A nanobody against a bacterial WYL domain-containing protein

The starting design is a nanobody that sits across a short helix and a strand of its target, a WYL domain-containing protein (possibly just one domain of it) from a Pseudomonadota bacterium. All structures and effects on binding described here come from computer prediction, not from experiment.

Target sequence: MVTGQLLQAIAERRIISFRYGGYTRIGEPHVLGEYRGTVQLLFYQTAGQSASGRLPEWRRFNVDGISALELTDQHFPAGRSSPGSQHSKWDKQYAYVP

Starting nanobody: EVQLVESGGGVVQPGGSLRLSCAASGSISSINIMAWYRQAPGKQRELVALINDFDIINSADSVKGRFTISRVNAKDTVYLQMNSLRPEDTALYYCYMQEIVGGERIEYWGQGTLVTVSS

Predicted structure:
């Protein structure tokens, strides 16, 4: 299941690749959690594509919209600061990179 | 100092079962992830199964339906129930726990317990 794979990726600090909204997203999964009844991923996208074209960029994704998830053999070293309340705006945090 | 202590390894015939246990020898106040990894001779260490403090689980495809990870609330203990064992499950099995304290990730590894599946 996508949620279990994301838990592993966060625990192991793995770079992941997935499809979302017609784009390939490559980067760092930082928080898996629930906000307003929706399971979401806080993601630092470092490669792939996006509608805005901005990279690197913090993005939230609804886990329901994630497909073709792959955990790569590349790792990232630690958590990152994000703007505003992105890291703290959760009803529940199932997993996170500190 | 906290140490993880595995038990339950041994020699078993194909189709048999084993239950691995792992407990912390000290107090770990904020474990958020517990897991079992394994390493067969000549292979890389691989995740077998992982569970968090919300009981979200991930397991390797090769063990799904046969192995079950579980944990005991209020104790720093994780189990791996291994059913329908196969020779390819032969490996050194490592307990892993992760805690987050003061914004830092702290990882604990056991020394390993050997599982041998042979006729």
């Amino acid at each position: 299941m996508v949620t279990g794979q994301l838990l592993q990726a966060i625990a192991e600090r793995r770079i992941i690749s997935f499809r979302y909204g017609g784009y390939t997203r490559i980067g760092e999964p930082h928080v898996l959690g629930e906000y307003r009844g929706t399971v979401q991923l806080l993601f630092y996208q470092t490669a792939g594509q996006s509608a805005s074209g901005r990279l690197p960029e913090w993005r939230r994704f609804n886990v329901d919209g994630i497909s073709a998830l792959e955990l790569t053999d590349q790792h990232f070293p630690a958590g990152r600061s994000s703007p505003g309340s992105q890291h703290s705006k959760w009803d529940k945090q199932y997993a996170y990179v500190p | 100092e906290v140490q993880l202590v595995e038990s339950g390894g041994g020699v078993v015939q194909p189709g048999g079962s084993l239950r691995l246990s792992c407990a912390a020898s000290g107090s770990i106040s904020s474990i958020n992830i517990m897991a079992w990894y394994r390493q067969a001779p000549g292979k890389q260490r691989e995740l077998v199964a992982l569970i968090n403090d919300f009981d979200i689980i991930n397991s390797a495809d090769s063990v799904k339906g046969r192995f079950t990870i579980s944990r005991v609330n209020a104790k720093d203990t994780v189990y791996l129930q291994m059913n329908s064992l196969r020779p390819e499950d032969t490996a050194l099995y490592y307990c892993y726990m992760q805690e987050i304290v003061g914004g830092e990730r702290i990882e604990y590894w056991g020394q390993g317990t050997l599982v041998t599946v042979s006729s």

Residues are numbered sequentially along each chain, not by an antibody scheme. Along the target's helix, binder residues I33, L47 and L50 cover L7, Q8 and A11, while Y37, N58 and Q98 hydrogen-bond to E12, Q8 and the A11 backbone, respectively. On the strand, CDR2 residues N52, F54 and I56 gather around the target's Y94. In CDR3, I100 rests against the target's Y96 and P98, and R105 lies beside its R13. Each step mutates the current lead, initially this design.

1. Does the F54Y variant lose affinity for the target? No, predicted affinity is preserved. This CDR2 ring leans on the target's Y94 with or without the hydroxyl, which finds no partner of its own. The lead is unchanged.

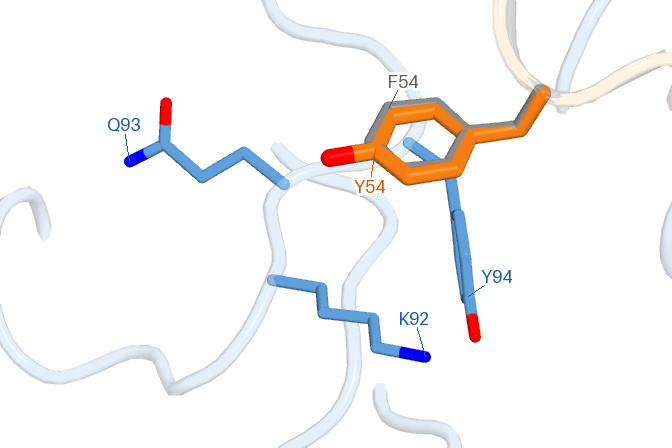
F54Y beside the target's K92, Q93 and Y94, with the old side chain gray, the new one orange and target residues blue. Dashes in these pictures mark polar contacts in a single prediction; only those that persist from model to model count as bonds in the text.

2. Could you tell me whether N58Y improves affinity? No, predicted affinity drops sharply. In CDR2, N58 touches the target's G4 and hydrogen-bonds to Q8. With the bulkier tyrosine, the nanobody cannot be placed reliably, so there are no new contacts to interpret. N58 stays.

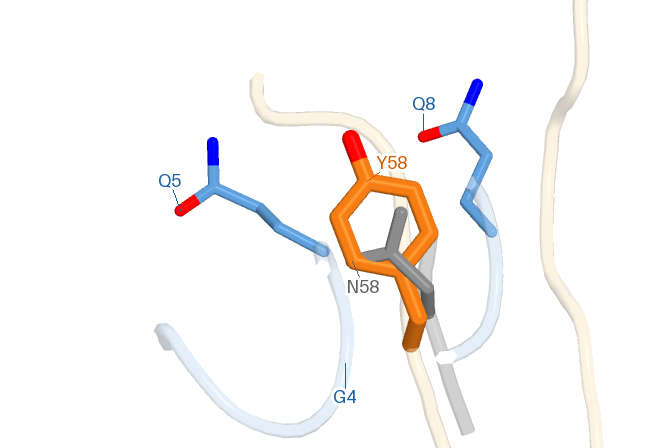
N58Y with the target's G4, Q5 and Q8.

3. Is binding diminished in the E104D variant? Yes, modelled binding is greatly diminished, and the pose becomes uncertain. E104, in CDR3, only grazes the target's P98, and aspartate keeps its charge on a shorter side chain. The contacts do not explain so large an effect. The mutation is dropped.

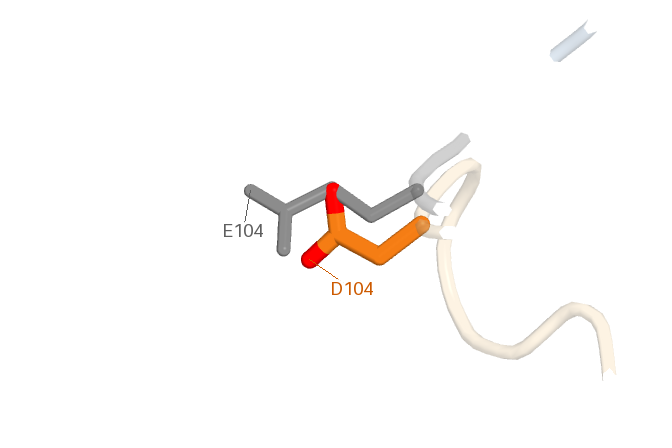
E104D, with no target residue near enough to draw.

4. Does N58E make a better, worse or equivalent binder? A far worse one, by prediction, again with no dependable pose. Glutamate is longer than asparagine, charged and unable to donate a hydrogen bond, which may suit the spot beside the target's G4 and Q8 poorly. It is set aside.

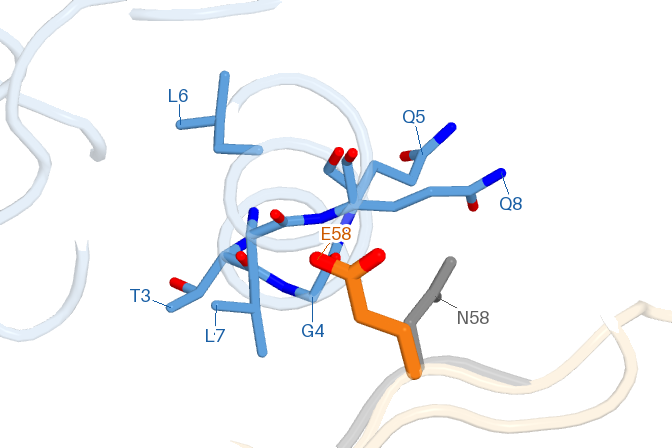
N58E laid onto the earlier design's pose, along target residues T3 to Q8.

5. Could D53N give the binder a tighter hold? Yes, the predicted hold is tighter. D53 only brushes the target's Y94, and N53 makes no consistent contact, but the neighboring F54 now reaches the target's K92. Removing the charge may let CDR2 settle better against the strand. This variant becomes the current lead.

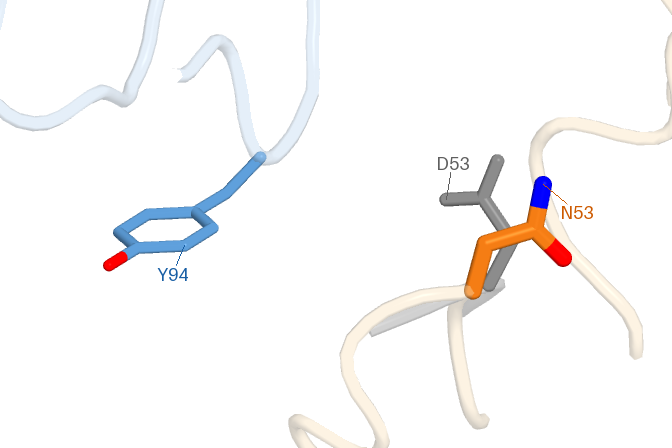
D53N near the target's Y94.

6. With N53 in place, does F54Y lose affinity? No, computed affinity holds. Either ring lies against the target's K92 and Y94, so the shared aromatic surface seems to matter more than the hydroxyl. The lead keeps F54.

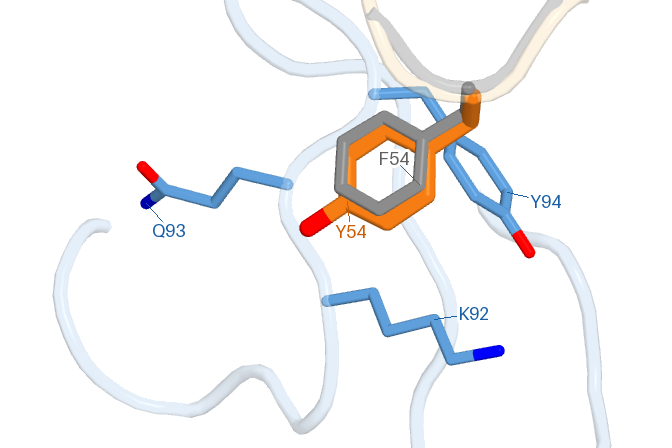
F54Y with the target's K92, Q93 and Y94.

7. Might N58F improve affinity? No, predicted affinity is steady. Phenylalanine gives up the hydrogen bond to the target's Q8 but spreads over G4, Q5 and Q8, while the binder's L50 loses touch with Q8. The gains and losses may cancel, and N58 remains.

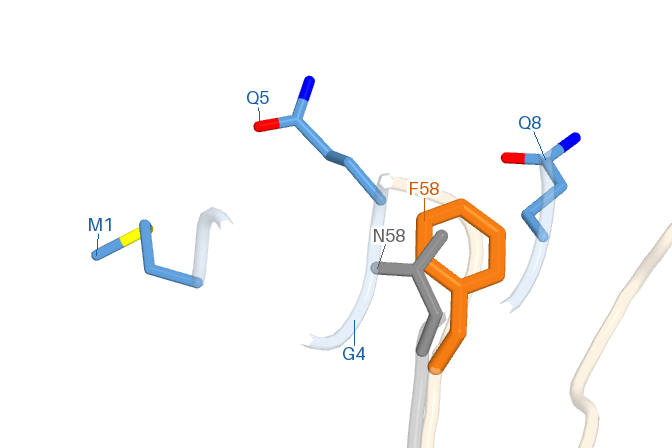
N58F with the target's M1, G4, Q5 and Q8.

8. Is binding diminished when F54Y and I56L are made together? No, it is predicted to be enhanced. Y54 keeps the contacts with the target's K92 and Y94. Where I56 touched T3, L7 and Y94, L56 touches only Y94, and the binder's I33 and N52 also leave L7. These losses do not explain the gain. F54Y alone was neutral, which points to the leucine or the pairing, but I56L is never tried alone. Both join the current lead.

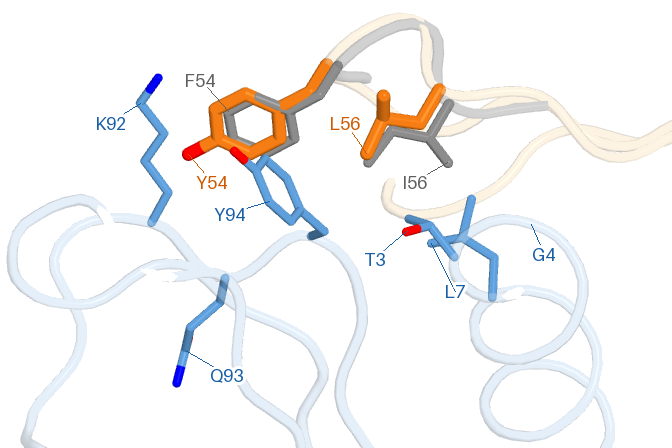
F54Y and I56L with the target's T3, G4, L7, K92, Q93 and Y94.

9. On this lead, is N58Y better, worse or equivalent? Equivalent, in the prediction. Tyrosine covers the target's G4, Q5 and Q8 and, like asparagine, hydrogen-bonds to Q8. The contrast with step 2 shows that a mutation's effect can depend on the rest of the binder. N58 is retained.

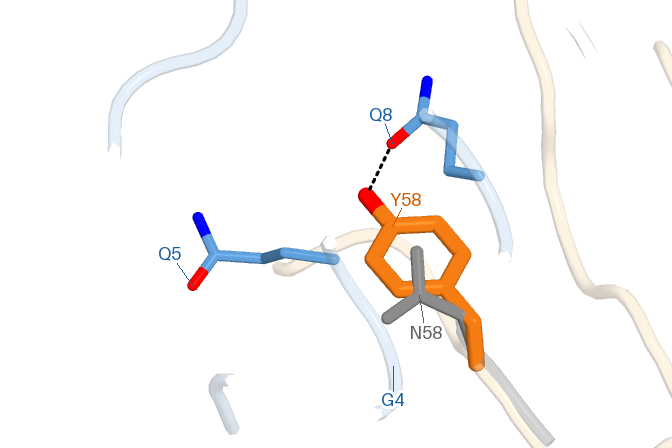
N58Y beside the target's G4, Q5 and Q8.

10. Could R105E tighten the hold? No, the modelled hold is far looser. R105 hydrogen-bonds to the backbone of the target's I10 and A11 and lies against P98 and the like-charged R13. Glutamate might seem a natural partner for R13, but the nanobody adopts a different pose. There E105 forms a salt bridge with the target's R59 and backbone hydrogen bonds with W58 and R60, while pressing against the like-charged E57. The lead keeps R105.

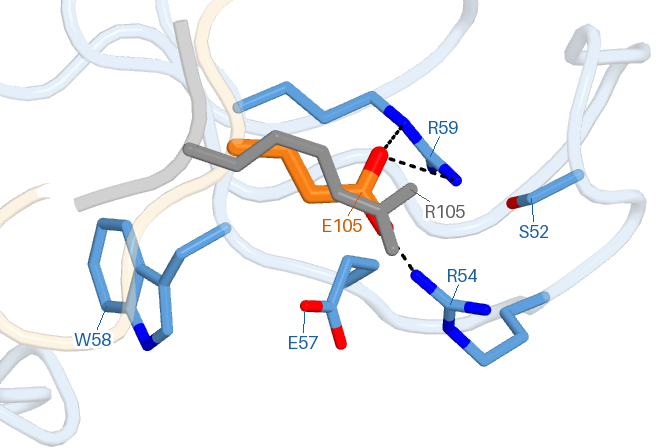
R105E with the target's S52, R54, E57, W58 and R59, the earlier binder laid onto the variant's pose.

11. Does R105F lose affinity? No, predicted affinity is about the same. Phenylalanine forfeits the hydrogen bonds but sheds the like-charge pairing, and rests against the target's R13, A78, V97 and P98. Nonpolar contact can apparently stand in for arginine's bonds, so a positive charge looks dispensable. The lead stands.

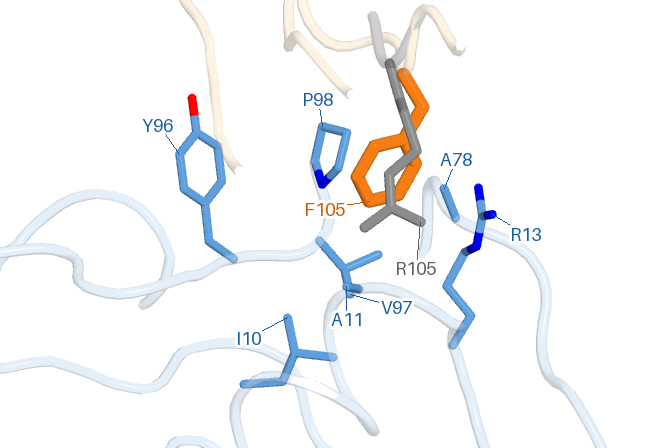
R105F among the target's I10, A11, R13, A78, Y96, V97 and P98.

12. Would Y54A improve affinity? No, computed affinity falls steeply. Alanine loses the target's K92 and scarcely reaches Y94, and the binder's N52 returning to L7 does not compensate. Since phenylalanine and tyrosine perform alike here, the ring is probably what counts. Y54 stays.

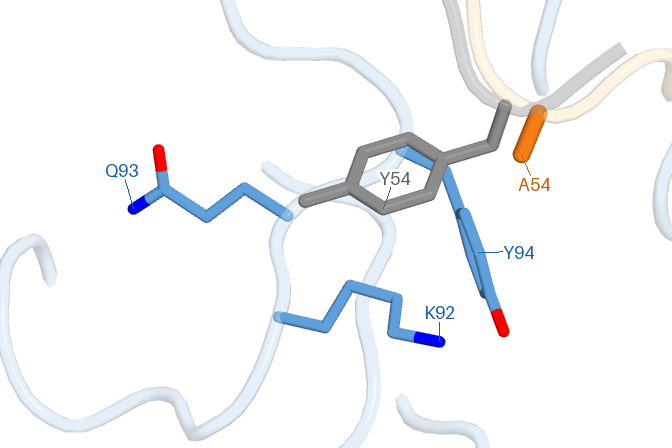
Y54A facing the target's K92, Q93 and Y94.

13. Is binding diminished by L56F? Yes, predicted binding is much diminished. Phenylalanine keeps leucine's contact with the target's Y94 and adds T3. Isoleucine also reached T3, so that contact alone is an unlikely cause; the rigid ring may be too bulky between helix and strand. L56 is kept.

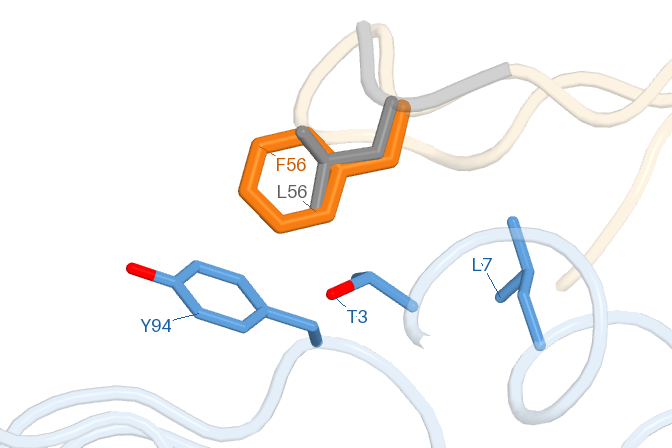
L56F with the target's T3, L7 and Y94.

14. How does N58L rate: better, worse or equivalent? Far worse, as modelled. Leucine touches the target's G4 and Q8 but cannot hydrogen-bond. Unlike the rings in steps 7 and 9, it does not reach Q5, so it may offer too little in exchange. It is not adopted.

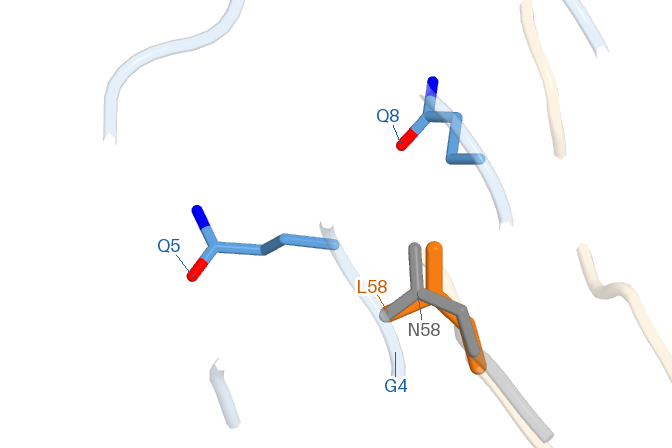
N58L with the target's G4, Q5 and Q8.

15. Could N32Y give a tighter hold? No, the expected hold stays similar. In CDR1, N32 skims the target's Y94 and Y96, whereas tyrosine meets A95 and hydrogen-bonds to the Y96 backbone. The new contacts bring no clear benefit, and the lead is unchanged.

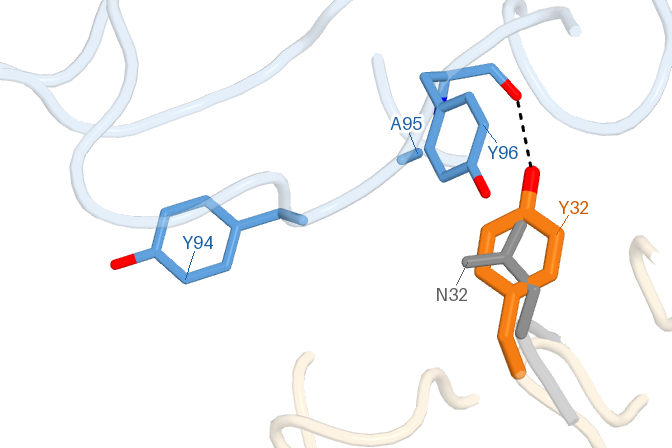
N32Y beside the target's Y94, A95 and Y96.

16. Does the E104V variant lose affinity? No, it gains predicted affinity. Valine loses glutamate's faint touch on the target's P98 and makes no lasting contact. Next door, however, R105 gains a hydrogen bond to the target's Y96 backbone and stops pressing against R13, though it stays close. An uncharged, beta-branched residue may shape CDR3 more favorably than either acidic one. This variant becomes the current lead.

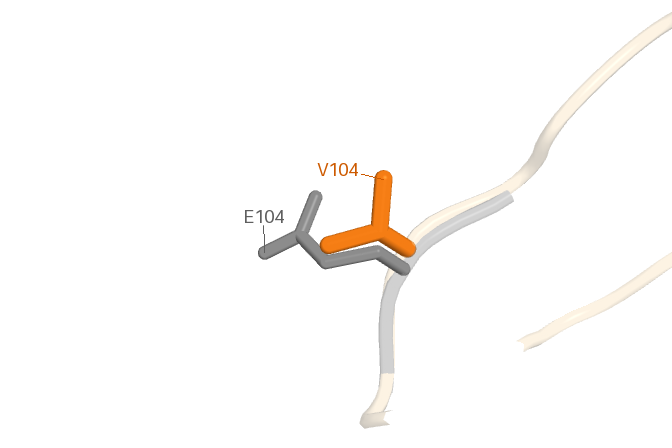
E104V, with no target residue within drawing range.

17. Do N52A and N58Y together improve affinity? No, predicted affinity drops. Position 52 trades its hydrogen bond to the target's Y94 backbone for contact with L7, and Y58 touches G4 without the bond to Q8. The binder's N32, I33 and N53 gain contacts along the strand, but R105 loses its bonds to the target's I10 and Y96. Neither mutation can be blamed alone, and both are discarded.

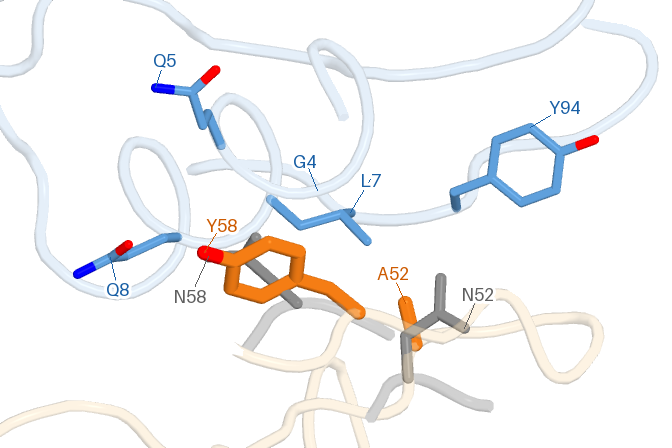
N52A and N58Y with the target's G4, Q5, L7, Q8 and Y94.

18. Is binding diminished by N58L now that V104 is present? Yes, modelled binding is diminished, though less severely than in step 14. Leucine again meets the target's G4 and Q8 without the hydrogen bond or the wider reach of a ring. N58 stays.

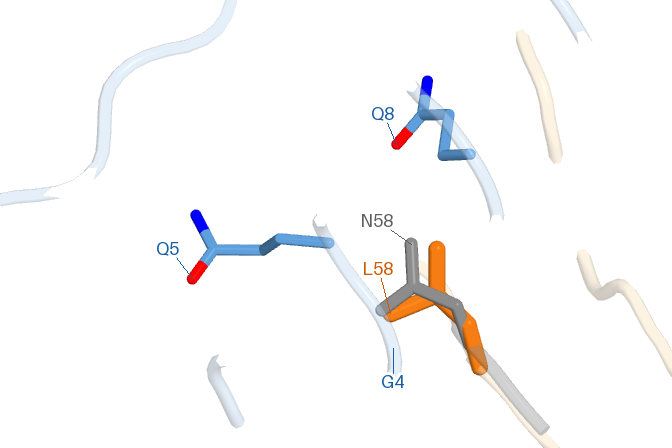
N58L next to the target's G4, Q5 and Q8.

The best design overall is the lead from step 16, carrying D53N, F54Y, I56L and E104V. It is predicted to bind far better than the start, with a confidently modelled interface.

Final nanobody: EVQLVESGGGVVQPGGSLRLSCAASGSISSINIMAWYRQAPGKQRELVALINNYDLINSADSVKGRFTISRVNAKDTVYLQMNSLRPEDTALYYCYMQEIVGGVRIEYWGQGTLVTVSS

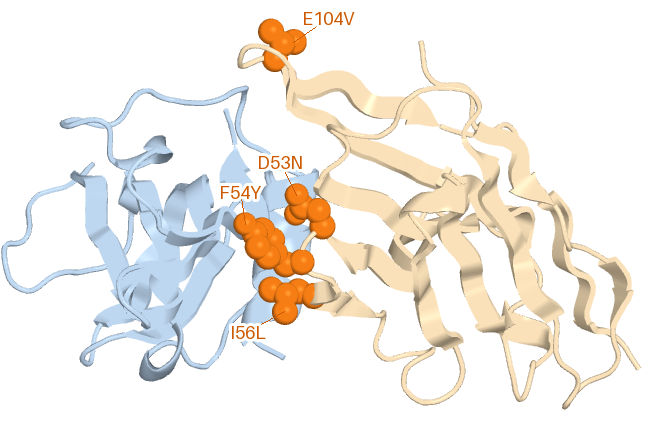
The final complex, with the target pale blue, the binder pale orange and side chains that differ from the start as orange spheres.

What does this target want from a binder? Along its strand, the predictions favor an aromatic ring at binder position 54 against K92 and Y94, with leucine at 56 and an asparagine at 52 bonding to the Y94 backbone. Along its helix, they favor N58 bonded to Q8; aromatic replacements at best break even. R105 bonds to the backbone of the target's I10, A11 and Y96, though phenylalanine did about as well when tried. The binder's I33, L47, L50 and I100 supply nonpolar contact, and Y37 and Q98 supply hydrogen bonds, but none of these was varied.

At the edge of the interface, the predictions favor uncharged N53 and V104, which seem to work through their neighbors. They argue against alanine at 54, phenylalanine at 56, leucine at 58, and acidic side chains at 53, 58, 104 or 105.